Client: The target is the TfoX N-terminal domain-containing protein from Hoeflea.

Target sequence: MPADLAPRIRSLLADTPHIAEVRMFGGLCFTLNGHMLCADSHTGQLLLRLSAADHQAALGRPGVSPMVMRGRPMAGYLYVARSELAEDAALERWIAMAVAHVSALPPKKSRKKAAAAG

Starting minibinder: MTREERLKQRLNELYEGHDLFRGFFRESEKQAGASDREVAEEGRPYDIYFRRRIARTKAQLRAVRAAQ

A model of the two together, with the target as the first chain:
């Protein structure tokens, strides 16, 4: 199994403008226009932010589970097991779904105080 | 990379990570029906976690700069 998703994701996003990388709790999160796009967790899963339609359609596929935070499923966020991402085409399809959703989100507003501090 | 440059990078990562986490946490709590007050109260331990690490990193950066 490929040991690290981050270089692969970085390559897939090379031509996508406004991508940033943010380290959080031992994982690496990619943002698009300041919104969370996906994260390479150290626990062997890829976290993705998807549209409601894509999220619903993905449930039941092998290696897919809802993201759970503080004991609660978080709508629009799901994990894909690294074992399902060995082929570049599979990773590309998942990342494309996330990009399509996140690129359509409205610009972030009131939480930009941290960016102004940097 | 120098120690000063590494500490500056770590500080920026902490600020960016804190902001991203706060948005993520708020979204999670709002999906569960939390009020703005409840989001603030339940999120406070995480804010403390980030603030302590930021303060520690700033202190390390001050020490490196004072030794120059």
């Amino acid at each position: 199994m490929p040991a690290d998703l981050a270089p692969r994701i970085r390559s897939l996003l090379a031509d996508t403008p406004h991508i940033a990388e943010v380290r959080m709790f031992g994982g690496l999160c990619f943002t698009l226009n300041g919104h969370m796009l996906c994260a390479d967790s150290h626990t062997g899963q890829l976290l993705l932010r998807l549209s409601a339609a894509d999220h619903q359609a993905a449930l039941g596929r092998p290696g897919v589970s809802p993201m759970v935070m503080r004991g609660r499923p978080m709508a629009g966020y799901l994990y894909v097991a690294r074992s399902e991402l060995a082929e570049d085409a599979a990773l590309e399809r998942w990342i494309a779904m996330a990009v399509a959703h996140v690129s359509a989100l409205p610009p972030k507003k009131s939480r930009k105080k941290a960016a102004a501090a940097g | 990379m120098t120690r000063e440059e590494r500490l500056k990078q770590r500080l920026n990562e902490l600020y960016e990570g804190h902001d991203l986490f706060r948005g993520f946490f708020r979204e999670s709590e709002k999906q569960a029906g939390a009020s703005d007050r409840e989001v603030a109260e339940e999120g406070r331990p995480y804010d403390i976690y980030f603030r302590r690490r930021i303060a520690r990193t700033k202190a390390q950066l001050r020490a490196v700069r004072a030794a120059q």

Consultant: All structures and binding outcomes here are computed predictions, and none is measured in an assay.

Client: Binder Glu27 forms a salt bridge with target Arg49, lies against Met74 and hydrogen-bonds to Tyr77. Does Glu27 to Ser tighten or loosen the modelled complex?

Consultant: It loosens the modelled complex, and no reliable binding arrangement emerges. Serine probably lacks the reach and charge to replace glutamate here.

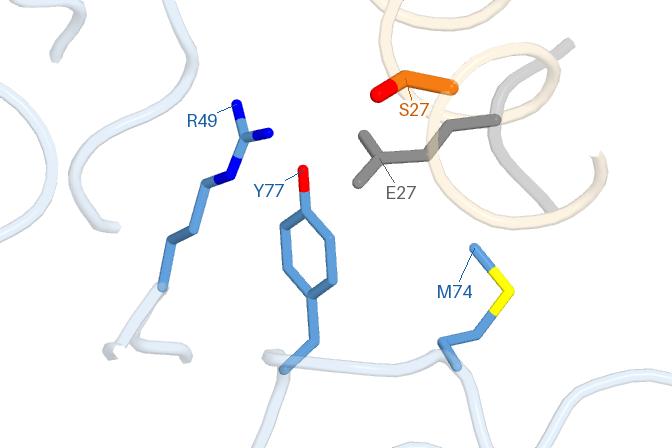
Glu27 to Ser beside target Arg49, Met74 and Tyr77, with the old side chain gray, the new one orange and target residues blue. Here and below, any dashes link polar atoms that lie close in one sampled model; a bond that most other predictions lack is treated as absent in the text.

Client: Is Glu27 to Met, replacing that same partner of target Arg49, tolerated without loss of affinity?

Consultant: No, predicted affinity falls, and the placement is again uncertain. Methionine is long but nonpolar, so length alone seems insufficient.

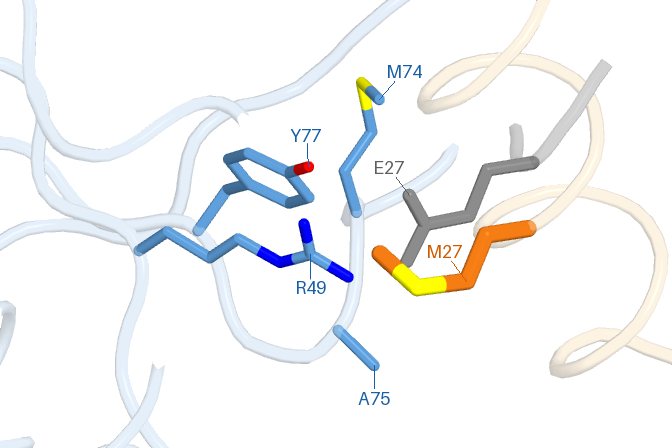
Glu27 to Met near target Arg49, Met74 and Tyr77.

Client: Binder Phe25 rests on target Met69 and Arg70. Suppose Phe25 to His were present. Would this be a poorer binder?

Consultant: Yes, a poorer one is predicted, with no dependable pose. A smaller, more polar ring may cover that methionine less well.

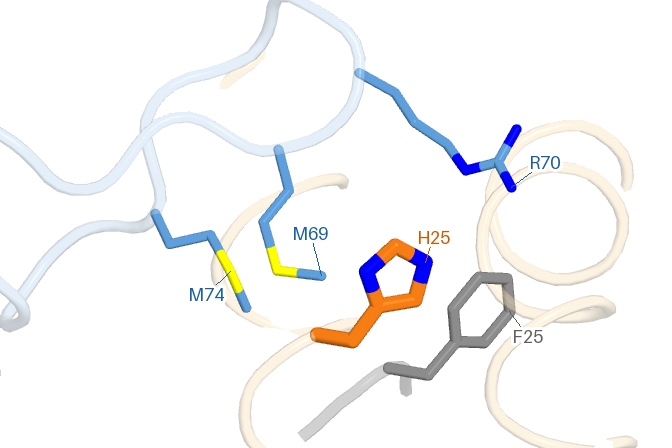
Phe25 to His near target Met69, Arg70 and Met74.

Client: Tyr46, on the binder's second helix, only grazes target Arg70. Is Tyr46 to Leu expected to enhance or reduce affinity?

Consultant: It is expected to reduce it, and the docking becomes uncertain. So faint a contact doesn't explain the loss.

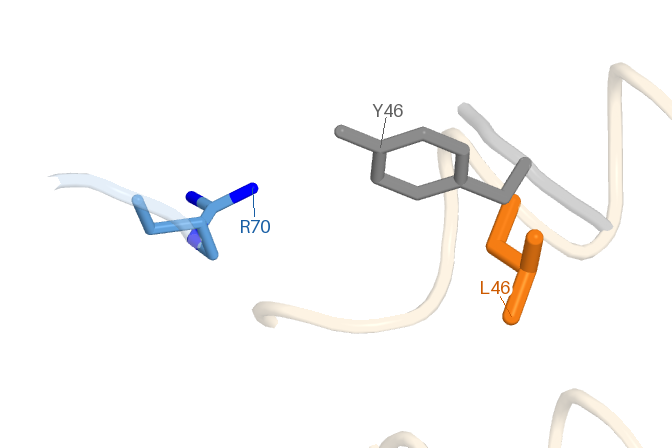
Tyr46 to Leu near target Arg70.

Client: Binder Tyr49 sits against target Phe25. Might the Tyr49 to Trp variant bind more poorly?

Consultant: No, it is predicted to bind far better and becomes the current lead. Tryptophan keeps that partner, and its broader ring plausibly covers it better. The pose also shifts: binder Glu27 gains a salt bridge to target Lys108, and binder Phe25 trades target Met69 for Met74.

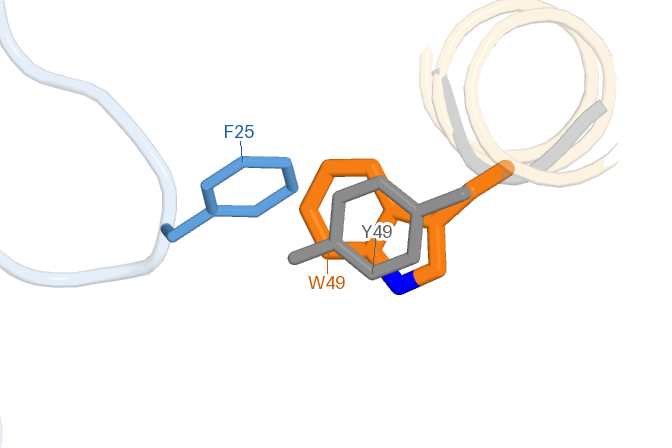
Tyr49 to Trp beside target Phe25, with the old binder laid onto the new pose.

Client: In the current lead, binder Ala32 has no steady contact with the target. Does Ala32 to Glu tighten or loosen the complex?

Consultant: It greatly loosens the modelled complex, leaving no trustworthy pose. Alanine has no lasting contact to lose, so the cause is unclear.

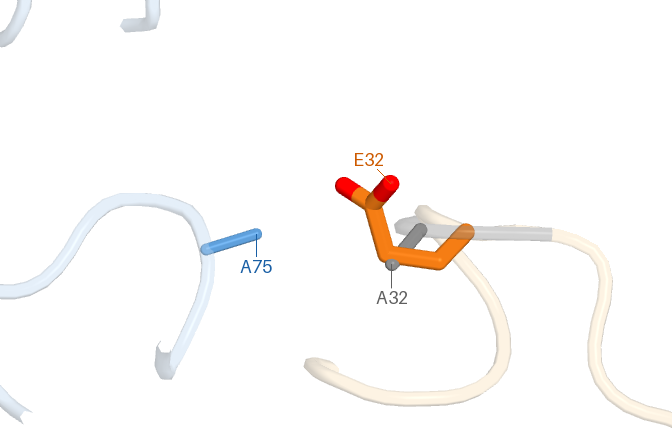
Ala32 to Glu near target Ala75, with the variant laid onto the earlier design's pose.

Client: Binder Ser28 touches target Met74 and hydrogen-bonds to the backbone of Ala75. Is Ser28 to Glu tolerated?

Consultant: No, predicted affinity drops sharply and the binder's position is unresolved. Glutamate is probably too bulky so near the target's loop, and it lacks serine's hydrogen-bond donor.

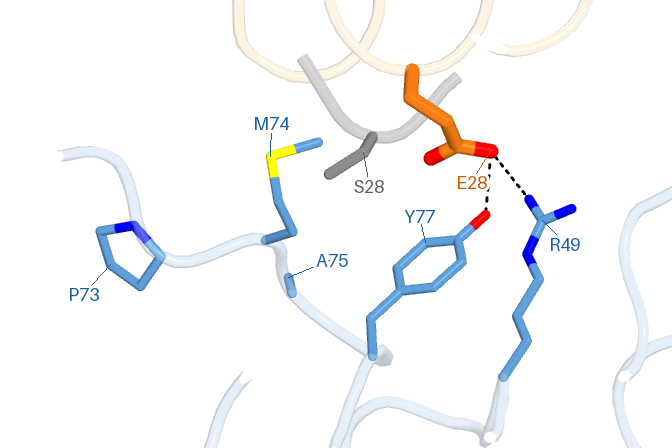
Ser28 to Glu near target Met74, Ala75 and Tyr77.

Client: Lys58, on the binder's second helix, makes no lasting target contact. With Lys58 to Leu, would the binder be poorer?

Consultant: Yes, far poorer in the prediction. Leucine makes no lasting contact either, but the pose shifts, separating binder Glu27 from target Lys108 and returning binder Phe25 to target Met69 and Arg70. The effect seems indirect, and the contacts don't reveal its origin.

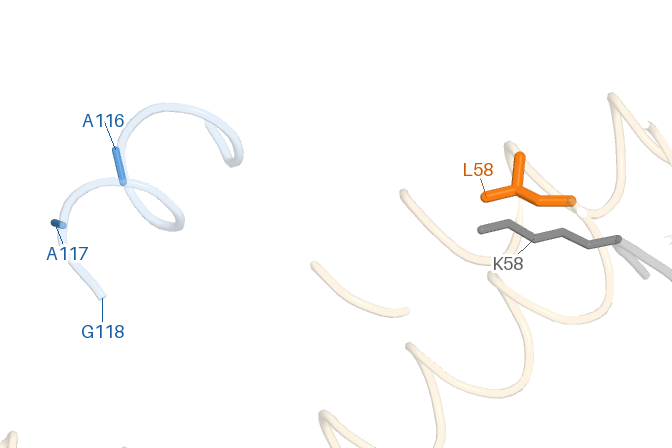
Lys58 to Leu with target Ala116, Ala117 and Gly118.

Client: Binder Gly17 just brushes target Val22, Arg23 and Met24. Is Gly17 to Ser likely to enhance or reduce affinity?

Consultant: A large reduction is expected, although serine and binder Leu20 both gain contact with target Met24. Perhaps even a small polar side chain is unwelcome where the helix passes so near this strand.

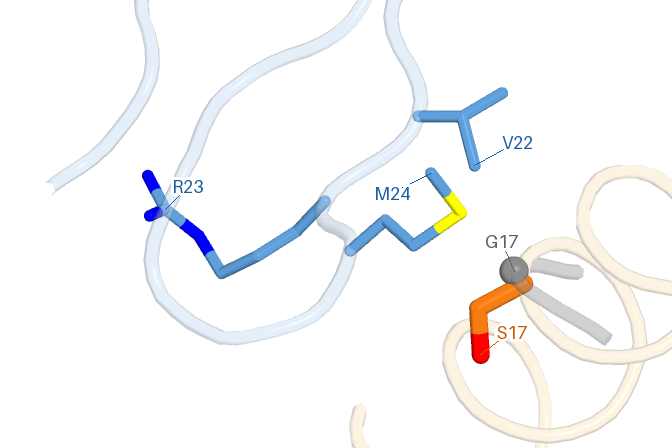
Gly17 to Ser beside target Val22, Arg23 and Met24.

Client: Binder Phe21 nestles against target Met24, Phe25 and Met69. Might Phe21 to Ile weaken binding?

Consultant: No, predicted binding is similar, and the current lead stays. Isoleucine keeps target Met24 and Phe25 but loses Met69. As the pose shifts, binder Leu20 leaves target Val22 and Cys29, while binder Arg10 hydrogen-bonds to target Arg23's backbone. Hydrophobic bulk may matter more here than a ring.

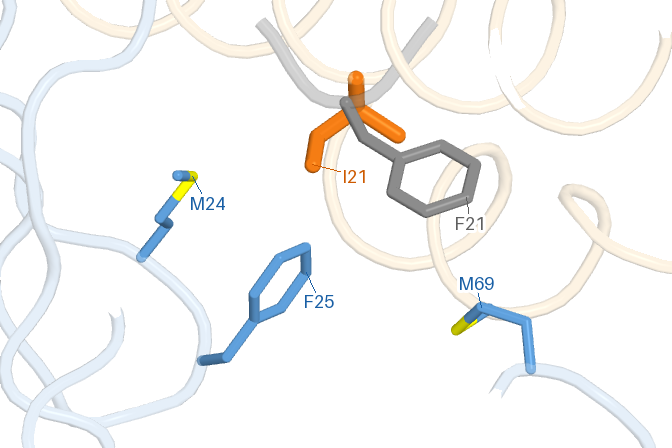
Phe21 to Ile beside target Met24, Phe25 and Met69.

Client: Binder Phe24 sits among target Met24, Met36, Met67, Met74 and Tyr77. Does Phe24 to Met tighten or loosen the complex?

Consultant: It tightens the modelled complex and joins Trp49 in the current lead. Methionine keeps those partners except Met74, and binder Leu20 now reaches target Met24. A flexible chain probably fits this methionine-rich surface better than a rigid ring.

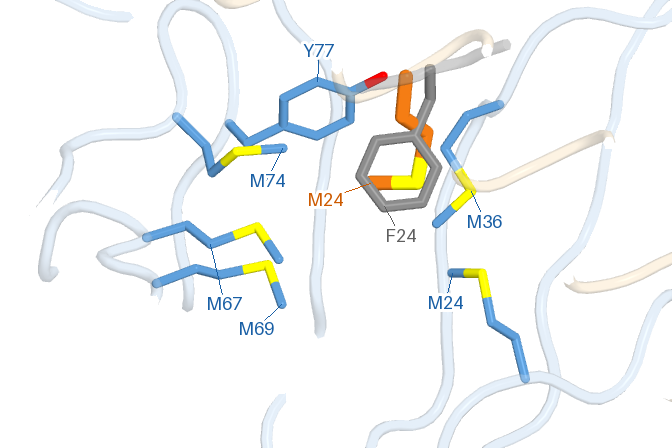
Phe24 to Met among target Met24, Met36, Met67, Met74 and Tyr77.

Client: Binder Glu29 forms a salt bridge with target Arg72. Is Glu29 to Gln tolerated?

Consultant: Yes, and predicted affinity even improves, so the current lead takes it too. Glutamine lies along target Arg72 and hydrogen-bonds both to it and to the backbone of Pro73. Its amide can donate a hydrogen bond, which may outweigh the lost charge. Elsewhere, binder Tyr15 meets target Ala115, and binder Met24 exchanges target Met24 for Met74.

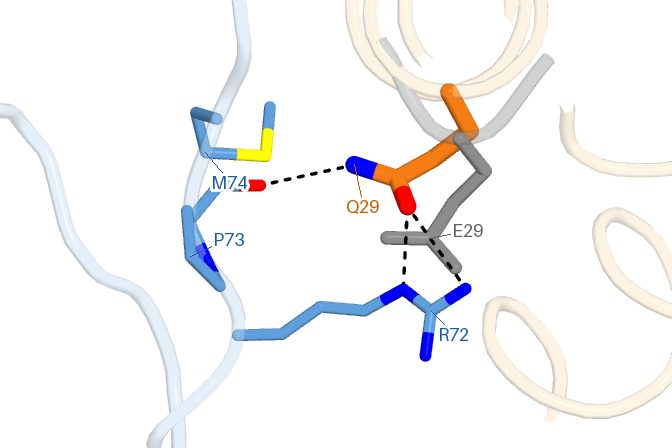
Glu29 to Gln beside target Arg72, Pro73 and Met74.

Client: Binder Ala32 now skims target Ala75. Suppose Ala32 to Glu were made in this background. Would the binder be poorer?

Consultant: No, it is predicted to be about as good, and the change is not kept. Glutamate touches target Pro73 and Ala75 and hydrogen-bonds to Ala75's backbone, while binder Gln29 stops lying along target Arg72, perhaps cancelling the gain. The contrast with its earlier outcome suggests that the surrounding residues matter.

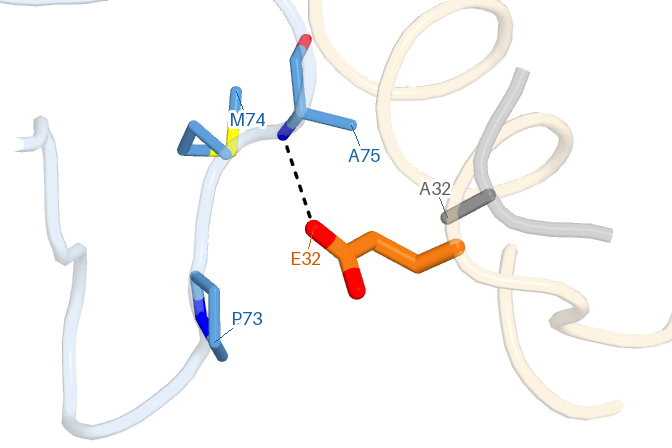
Ala32 to Glu beside target Pro73, Met74 and Ala75.

Client: Binder Glu16 hardly reaches target Val22. Should Glu16 to Val enhance or reduce affinity?

Consultant: It is expected to reduce it. Valine does settle against target Val22, but binder Tyr15 loses target Ala115 and binder Leu20 loses target Met24. Valine's branched side chain suits helices poorly, which may contribute.

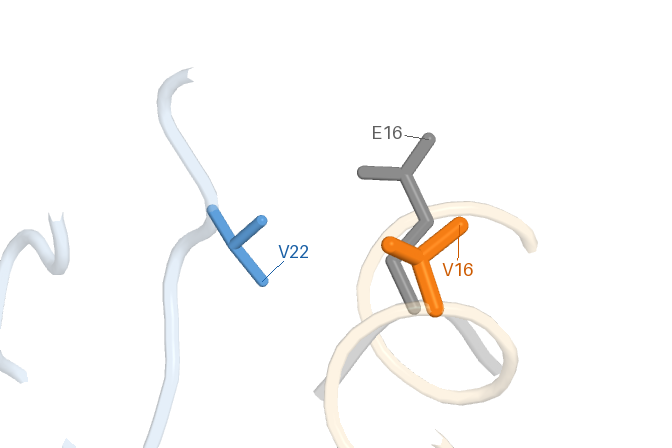
Glu16 to Val beside target Val22.

Client: Binder Glu27 now forms salt bridges with target Arg49 and Lys108 and hydrogen-bonds to His35. Might Glu27 to Lys bind more poorly?

Consultant: No, similar binding is predicted, and the current lead stands. Lysine loses those bonds and sits near the like charge of target Arg49. The pose shifts, bringing binder Arg10 against target Arg23 and taking binder Leu20 off target Val22 and Cys29. The contacts don't fully explain this tolerance, but the salt bridges appear dispensable in this background.

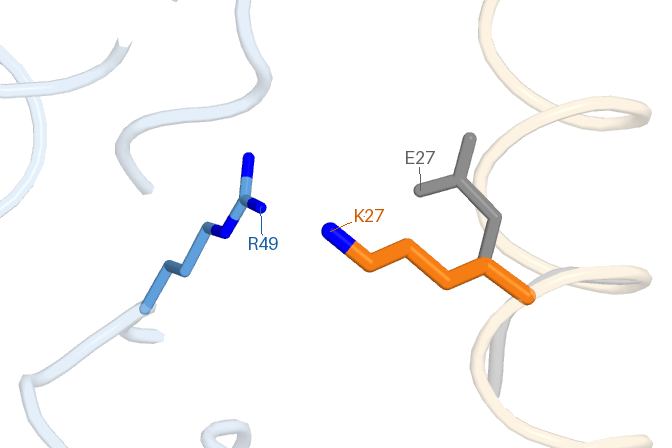
Glu27 to Lys near target Arg49, with the old binder laid onto the new pose.

Client: Binder Leu20 contacts target Val22, Met24, Cys29, Thr31 and Met36. Does Leu20 to Arg tighten or loosen the complex?

Consultant: It loosens the modelled complex severely, and no credible pose remains. Burying a long, charged side chain against this largely nonpolar sheet is probably costly.

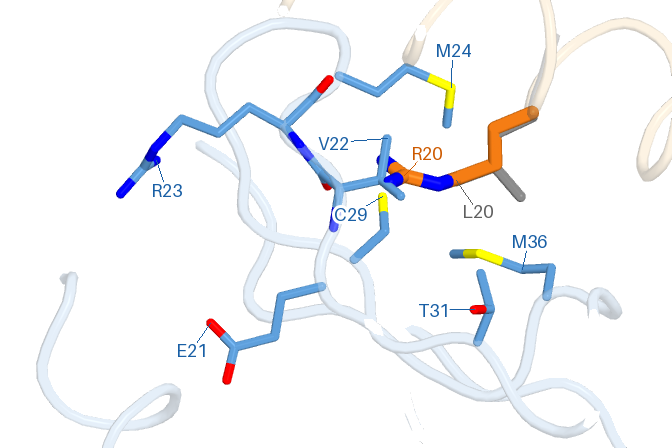
Leu20 to Arg near target Val22, Met24, Cys29, Thr31 and Met36, with the variant laid onto the earlier design's pose.

Client: Which design is best overall?

Consultant: The one combining Tyr49 to Trp, Phe24 to Met and Glu29 to Gln. It is predicted to bind far better than the start, with a confidently modelled interface.

Final sequence: MTREERLKQRLNELYEGHDLFRGMFRESQKQAGASDREVAEEGRPYDIWFRRRIARTKAQLRAVRAAQ

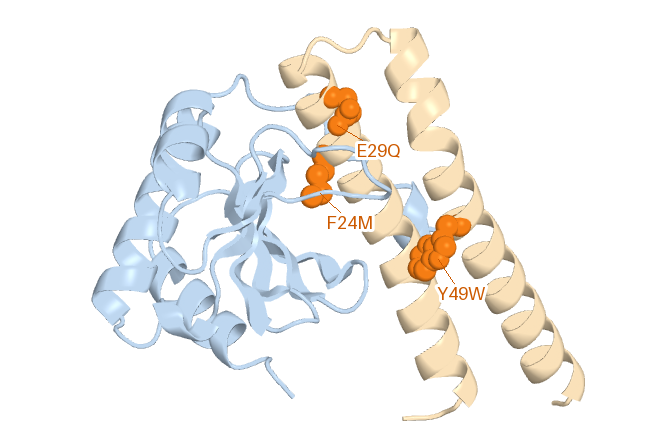
The whole final complex, with the target pale blue, the binder pale orange and the side chains that differ from the start as orange spheres.

Client: What does this target want from a binder?

Consultant: The predictions favor a hydrophobic face on the first helix: leucine at binder position 20 against the target's sheet, phenylalanine or isoleucine at 21, flexible methionine at 24 among the target's methionines, and phenylalanine at 25. On the second helix, they favor tryptophan at 49 against target Phe25 and keeping tyrosine at 46.

Along the target's Arg72 to Ala75 loop, they favor hydrogen bonds to the backbone from binder Ser28 and Gln29. Binder position 27 seems to suit a long, charged side chain, though lysine's tolerance is seen only in the improved background.

They disfavor arginine at binder position 20, glutamate at 28, histidine at 25, serine or methionine at 27, valine at 16 and leucine at 58. Glycine is best left at 17, where even serine costs much predicted affinity despite adding contact.